The target is a tetratricopeptide repeat protein from the TACK group.

Target sequence: MSESIELLLKNAQILLNLGNPKEALVLYEKVLFQEPTHKEALLKKGHVLGKLGKYENTIDCYDAVIQQDSGNLLAYLNKGLAHHYVGECDVAIRCFDMVLDSKPNNTTALYNKASSLVKSGRFDEGLGLLSDVIQLDASFKEKAKFDVDFQHIKKLTEFKKITV

Starting binder sequence: SYADFAPDEEGDDGGDMSLALSKALLKAAELLRTGQLDEAKQYYDYIKKNIDKLDPIQRSQFALLEKAYKKKTQ

Here is the predicted structure of the unmutated complex.
């Protein structure tokens, strides 16, 4: 008898809270063996894989979510972030733009797009977007100031002005 | 940063014992992970005191929690 999907998901959540992500992944794989398109399992698996730095597998999970739920903004956000970390900045920006097309003031997507623009050398565009997100939510000042993704531009006059 | 991935989390709101025990299971696990052992013990003891009220899924979750608790406190 197969273990129930409810049991597998509940036990995976306890394992995640205990700091055992690899054991949680085993349980998400069991869910997906029974139901290959199970959206919650794909979302949870993708999130765990992303935190483990398994970005290609992360992208696969979120692509499977998008295939069945093309309006899933969380999937686009995390797919974009995975592309950002493997250095595929143009793809990452397109993912964040999918979010911004639906929610133009989504601060997470704006911030991540700014980071990808800066990483790809498009500094004026990235700094402009970073200024926009800080105007929407001032808490992003401190986040940007100490973000390793902006480390190489922290001495630029424009960056200092935005993060005063 | 790897920590920037957005989580897919849903909060439960419960006024009954079953939901309270589900929340305590998750909280105890988190406290163990972060090394807050005194507070983790308080939730662990609460759950153990009510072990006869756990449904079969919660009992399975408790078995996982108990294994981790014993490992962390030995």
């Amino acid at each position: 008898m197969s273990e129930s999907i409810e049991l597998l998901l509940k036990n995976a959540q306890i394992l995640l809270n205990l700091g055992n992500p690899k054991e949680a992944l085993v349980l998400y794989e069991k869910v997906l063996f029974q139901e290959p398109t199970h959206k919650e399992a794909l979302l949870k698996k993708g999130h765990v894989l992303g935190k483990l730095g398994k970005y290609e597998n992360t992208i696969d999970c979120y692509d499977a979510v998008i295939q069945q739920d093309s309006g899933n903004l969380l999937a686009y956000l995390n797919k974009g972030l995975a592309h950002h970390y493997v250095g595929e900045c143009d793809v990452a920006i397109r993912c964040f733009d999918m979010v911004l097309d639906s929610k133009p003031n989504n601060t997470t997507a704006l911030y991540n797009k700014a980071s990808s623009l800066v990483k790809s050398g498009r500094f004026d565009e990235g700094l402009g977007l970073l200024s926009d997100v800080i105007q929407l939510d001032a808490s992003f000042k401190e986040k940007a100031k100490f973000d390793v993704d902006f480390q190489h531009i922290k001495k630029l006059t424009e960056f200092k002005k935005i993060t005063v | 940063s790897y920590a920037d991935f957005a989580p897919d989390e849903e909060g439960d709101d419960g006024g009954d014992m079953s939901l309270a025990l589900s929340k305590a299971l998750l909280k105890a696990a988190e406290l163990l992970r972060t090394g807050q052992l005194d507070e983790a013990k308080q939730y662990y003891d609460y759950i153990k005191k009510n072990i006869d009220k756990l449904d079969p899924i919660q009992r399975s979750q408790f078995a996982l929690l108990e294994k981790a608790y014993k490992k962390k406190t030995q």

All structures and binding effects described here come from computational prediction, not from measurement.

The A3L variant is predicted to keep about the affinity of the starting binder. A3, in a binder loop, has no stable contact with the target, whereas leucine lies against target L81, H84 and Y111 and makes a backbone hydrogen bond to Y85. The added contacts bring no clear benefit, so the starting binder remains the incumbent, the best design so far and the one on which the next variant is built.

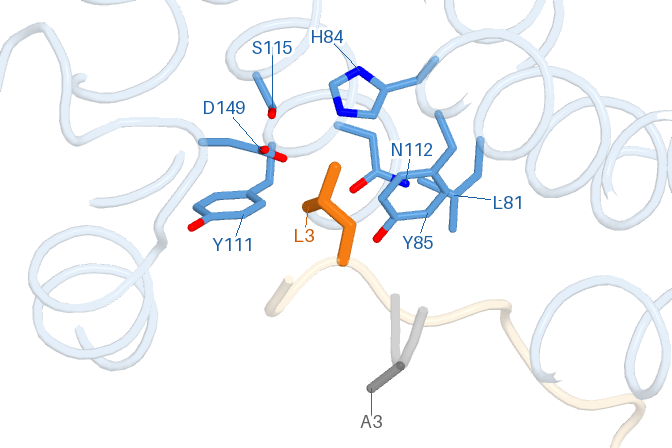
A3L near target L81, H84, Y85 and Y111, with the old binder overlaid on the new pose, the old side chain gray, the new one orange and target residues blue. In every panel, a dashed line is a polar contact in that particular model; some don't hold up in repeat predictions, and the text doesn't count them.

For E30K/Q61H, the prediction is a large setback. In the incumbent, E30 in helix 1 only grazes target N17, while Q61 in helix 3 hydrogen bonds to the backbone of target K10 and rests on K10 and I14. The variant cannot be placed reliably on the target. A histidine ring may be unable to reproduce the glutamine's hydrogen bond, but the charge reversal could also contribute.

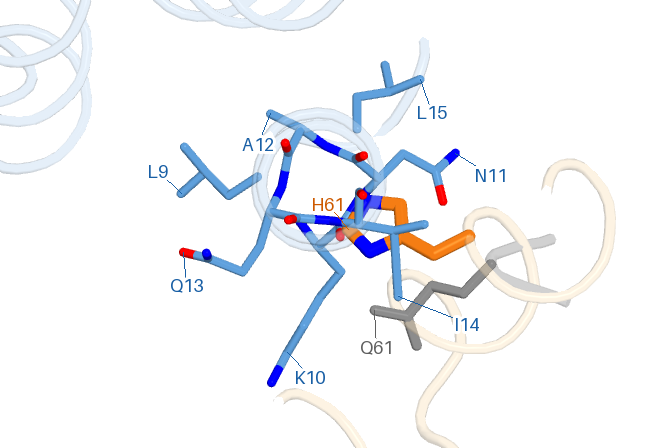
Q61H overlaid on the incumbent's pose, near target K10, N11 and I14.

Against the incumbent, Q61R loses heavily on predicted affinity. The glutamine's fit against target K10 and I14 gives way to an uncertain binding mode, this time from a single mutation. Arginine can donate hydrogen bonds too, but it is probably too long here, and it brings positive charge close to target K10.

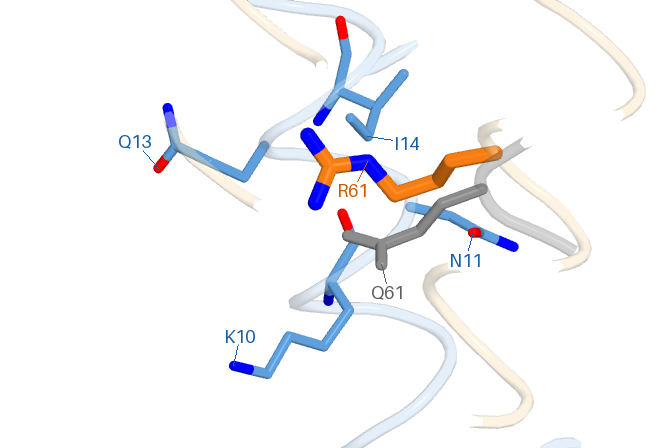
Q61R overlaid on the incumbent's pose, near target K10, N11, Q13 and I14.

L26R sharply reduces predicted binding. Binder L26, in helix 1, sits against target Q13 and I14 and makes a backbone hydrogen bond to N17; with arginine, no convincing complex emerges. The likely cost is replacing a nonpolar cover for target I14 with a charged group that prefers water.

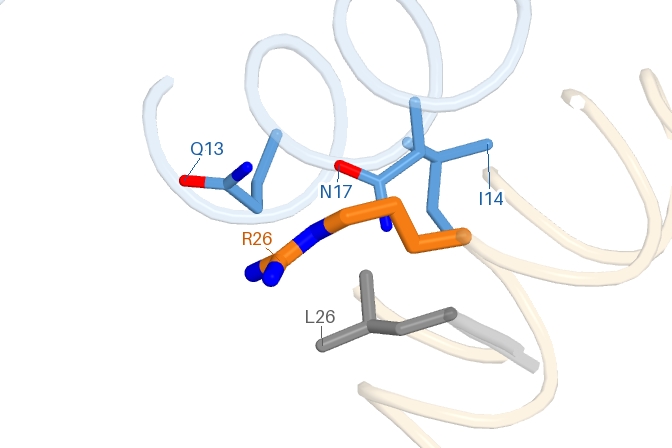
L26R overlaid on the incumbent's pose, near target Q13, I14 and N17.

The A6G variant is expected to retain roughly the incumbent's affinity. Binder A6, in the loop, has no persistent partner, while glycine makes a backbone hydrogen bond to target N78. Extra flexibility may offset that bond, and the mutation is not carried forward.

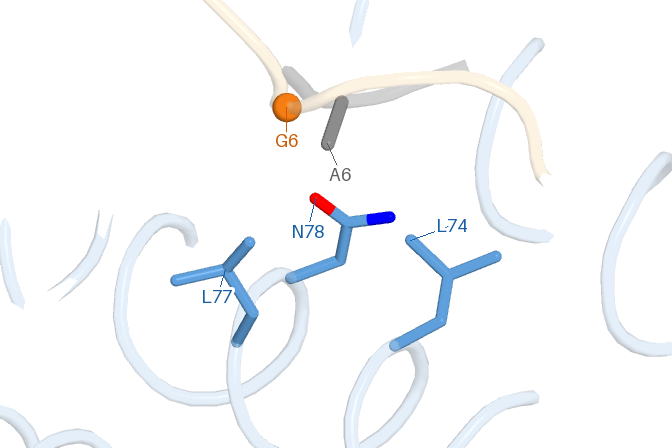
A6G with target L74, L77 and N78.

The computed result for E30L is a major setback. Binder E30 makes only glancing contact with target N17, yet the leucine variant has no dependable placement. So slight a contact does not explain the loss.

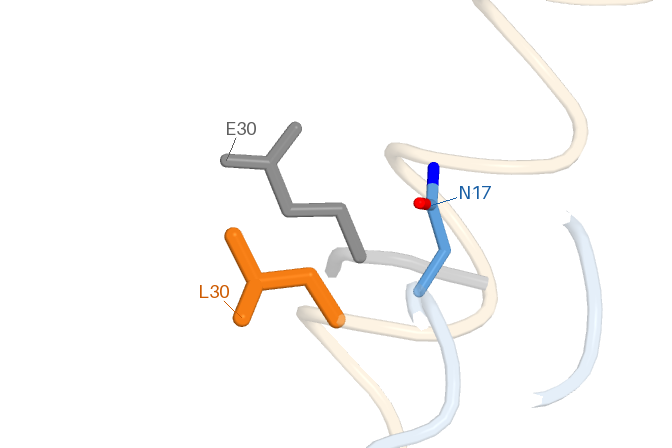
E30L overlaid on the incumbent's pose, beside target N17.

Compared with the incumbent, A29K/I57L falls far behind on modelled affinity. Binder A29, in helix 1, fits against target N17 and L18, and binder I57, in helix 3, lies along target E6, L7 and K10. How the variant would dock is unclear. Lysine may crowd a space suited to alanine, or leucine's different branching may spoil the fit; the two effects cannot be separated.

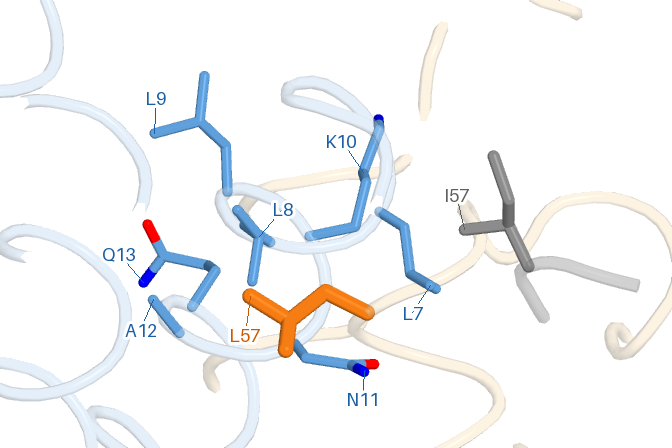
I57L overlaid on the incumbent's pose, near target L7, K10 and N11.

D8E improves predicted binding. In the binder loop, D8 holds no lasting contact, but glutamate forms a salt bridge with target K44 and leans on L43. Its extra methylene plausibly supplies the reach, and the gain appears to outweigh the nearby negative charge of target E40. The D8E variant becomes the incumbent.

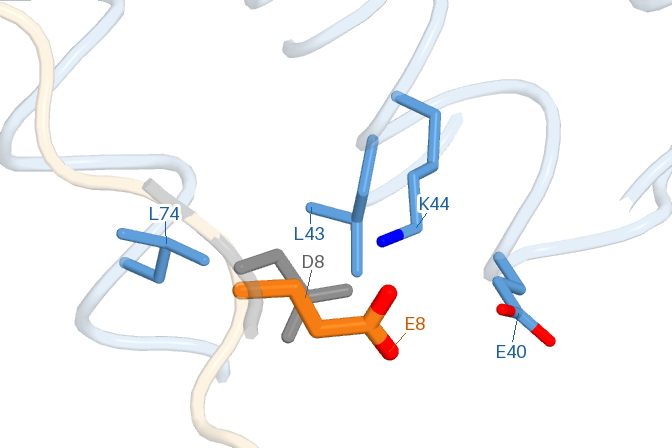
D8E with target E40, L43, K44 and L74.

The L25F/I57P variant is predicted to lose much of its affinity. Binder L25, in helix 1, just brushes target I14, whereas binder I57 covers target E6, L7 and K10. No trustworthy arrangement is found after the change. Proline shortens that contact surface and can distort helix 3, though the bulk of phenylalanine could also be responsible.

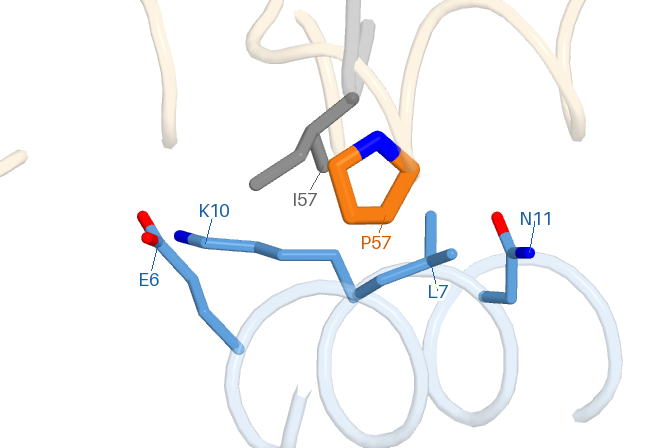
I57P overlaid on the incumbent's pose, near target E6, L7, K10 and N11.

For A3L on the D8E background, the prediction is a neutral change. Where alanine has no regular partner, leucine again meets target L81, H84 and Y111, now also N112, with a backbone hydrogen bond to Y85. A larger contact area need not mean a better design, and the incumbent stands.

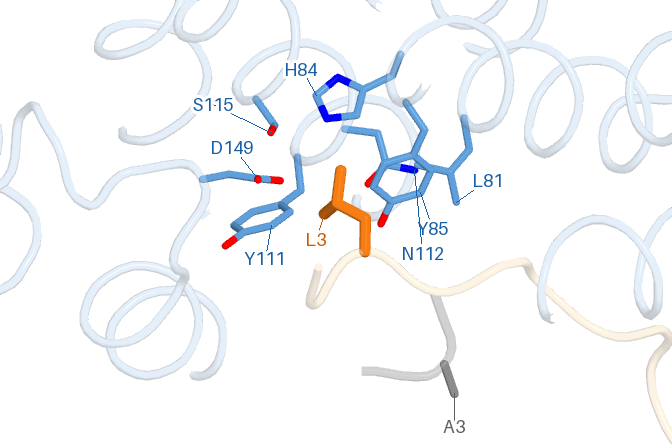
A3L near target L81, H84, Y85, Y111 and N112, with the old binder overlaid on the new pose.

Against the incumbent, Q61N/L64E loses by a wide margin on computed affinity. Both positions are in binder helix 3, where Q61 bonds to the backbone of target K10 and L64 rests on target N11 and I14. The variant's position on the target is unresolved. Asparagine may be too short for the bond, and glutamate would put a charge against nonpolar I14; either could account for the result.

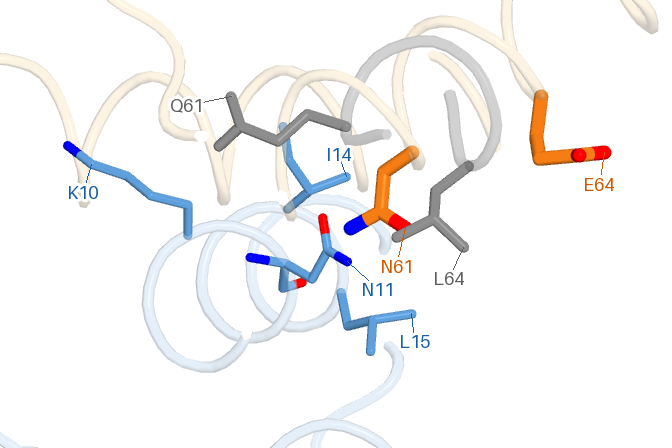
Q61N/L64E overlaid on the incumbent's pose, near target K10, N11, I14 and L15.

R33V greatly weakens modelled binding. Binder R33, in helix 1, stretches across target N17, L18 and G19, where a target helix ends, and hydrogen bonds to the N17 backbone. Valine has neither the length nor a side-chain donor, which may be why the variant finds no well-defined binding mode.

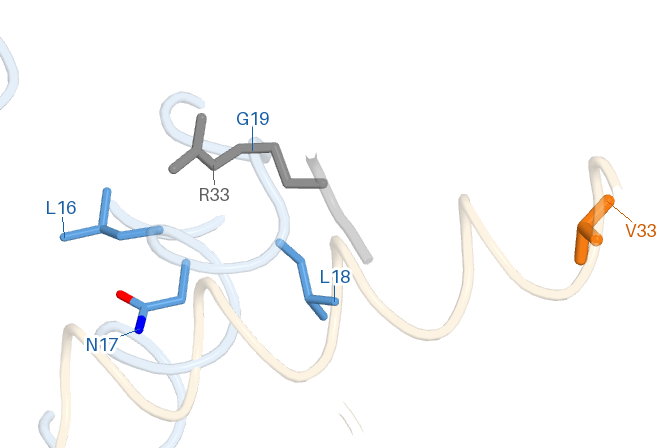
R33V overlaid on the incumbent's pose, near target L16, N17, L18 and G19.

The L26K/Q61A variant suffers a large drop in predicted affinity. In the incumbent, L26 and Q61 both touch target I14 from separate helices, while the variant yields no reliable complex. Lysine adds charge at a nonpolar contact, and alanine removes the amide that bonds to the target K10 backbone. Both plausibly hurt, in unknown shares.

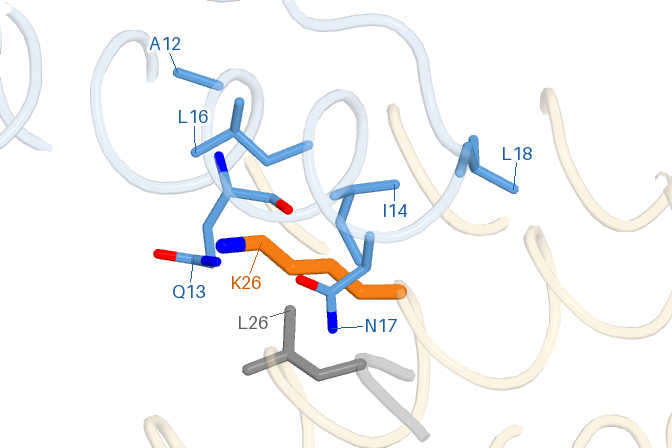
L26K overlaid on the incumbent's pose, near target Q13, I14 and N17.

The computed verdict on A3L/P56A is an improvement. Neither binder position, 3 in the loop or 56 in helix 3, holds a stable target contact before or after in this comparison, so contacts do not explain the gain. Since A3L alone is neutral on the same background, P56A probably contributes, by itself or together with the leucine. Both join D8E in the incumbent.

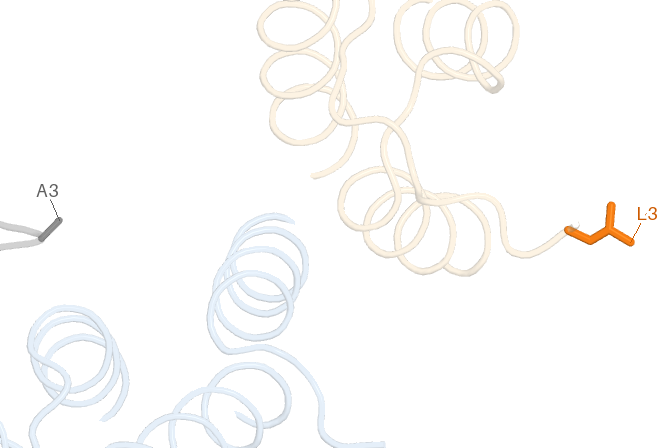
A3L, with the old binder overlaid on the new pose and no target residue close enough to draw.

Set against this incumbent, R33K loses badly on predicted affinity. Lysine still lies across target N17, L18 and G19 but lacks arginine's hydrogen bond to the N17 backbone. Elsewhere, binder Q61 loses a backbone hydrogen bond to target N11. Binder S1 gains a hydrogen bond to target Y85, and binder Y2 gains a backbone bond to target K143 and contact with F146, without making up the difference. Together with R33V, this suggests that arginine's hydrogen bonding matters beyond its charge and length.

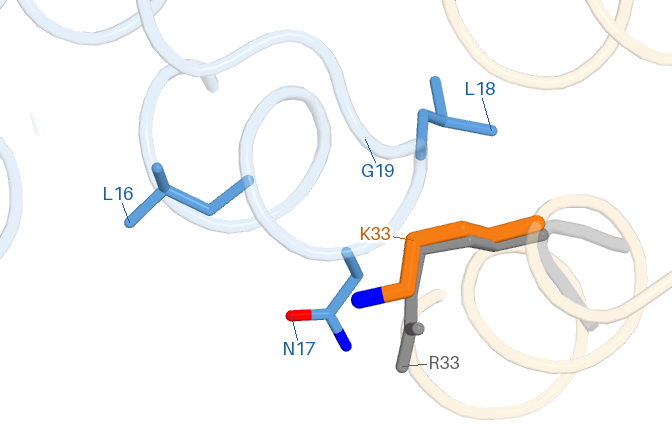
R33K with target L16, N17, L18 and G19.

A29Y/A68L strongly reduces expected binding. Both binder alanines, A29 in helix 1 and A68 in helix 3, sit against target L18, and A29 also meets target N17. The variant cannot be docked with any certainty. One or both larger side chains probably hold the helices away from the target.

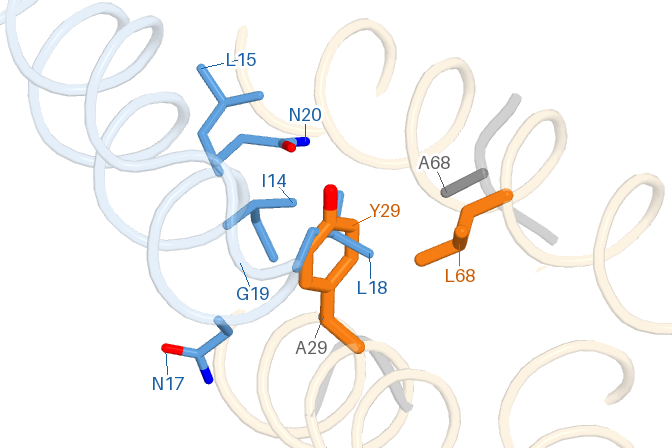
A29Y/A68L overlaid on the incumbent's pose, near target I14, L15, N17 and L18.

The S60T variant is modelled as losing a great deal of affinity. Binder S60, in helix 3, hydrogen bonds to target N11. Threonine keeps the hydroxyl, yet leaves the binding geometry in doubt. Its added methyl group may crowd the site or turn the hydroxyl away.

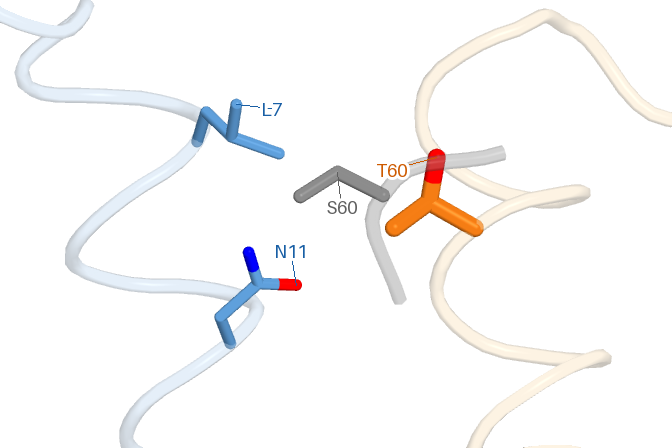
S60T with target L7 and N11.

For L26R/Q61R, the prediction is a severe setback. The incumbent's L26 contacts target Q13, I14 and N17, and its Q61 contacts target K10, N11 and I14. With two arginines there is no credible placement, consistent with each mutation's effect alone and with a patch that seems to tolerate long, charged side chains poorly.

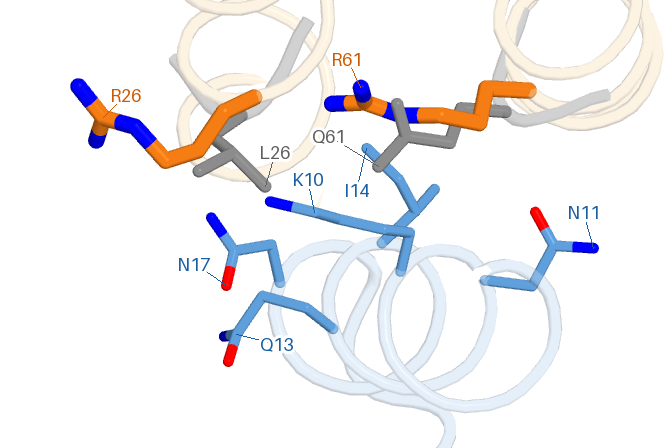
L26R/Q61R overlaid on the incumbent's pose, near target K10, N11, Q13, I14 and N17.

Against the incumbent, M17E wins on predicted affinity. Neither methionine nor glutamate at this position in binder helix 1 makes a sustained target contact, so the interface offers no direct explanation. An effect on helix stability or overall charge is possible. The mutation is carried forward.

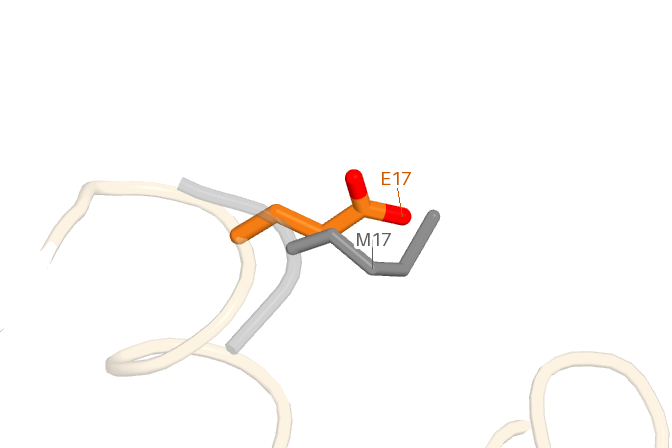
M17E, with no target residue close enough to draw.

The best design overall is A3L/D8E/M17E/P56A, which is predicted to bind far better than the starting binder and has a confidently modelled interface.

Final binder sequence: SYLDFAPEEEGDDGGDESLALSKALLKAAELLRTGQLDEAKQYYDYIKKNIDKLDAIQRSQFALLEKAYKKKTQ

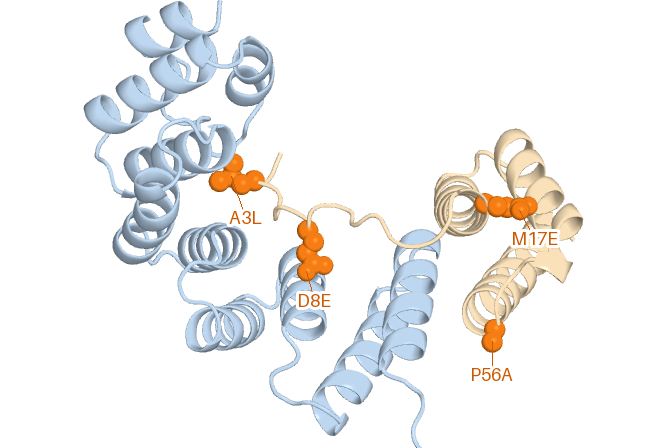
The whole final complex, with the target pale blue, the binder pale orange and the side chains that differ from the start as orange spheres.

The predictions favor a binder whose helices 1 and 3 fit closely around the target stretch from E6 to G19. In helix 1, that means nonpolar L26 against target I14, small A29 and nonpolar L32 against target L18, and arginine at 33 to bond to the target N17 backbone. E30 is preferred to leucine despite its marginal contact. In helix 3, it means I57 along target L7 and K10, a compact hydroxyl at 60 for target N11, glutamine at 61 for the target K10 backbone, L64 by target N11 and L15, and small A68 by target L18. Single mutations support the choices at binder positions 26, 30, 33, 60 and 61; those at 29, 57, 64 and 68 rest on paired mutations, and 32 on contacts alone.

The binder's N-terminal loop covers a second surface and is more tolerant of change. The predictions favor glutamate at 8, long enough to reach target K44. In the final model, binder D4 pairs with target K51, binder F5 nestles among target Y55, L81 and Y85, and binder A6 makes a backbone hydrogen bond to target N78, though D4 and F5 are untested. Binder L3 lies against target L81, H84 and Y111, but the gain appears only when A56 accompanies it; A56 and E17 are both worth keeping in the binder although they lack direct contacts. The changes to avoid are added charge around target I14, extra bulk at the closely fitted small residues, and even conservative swaps at the hydrogen-bonding positions of the helices, such as R33K and S60T.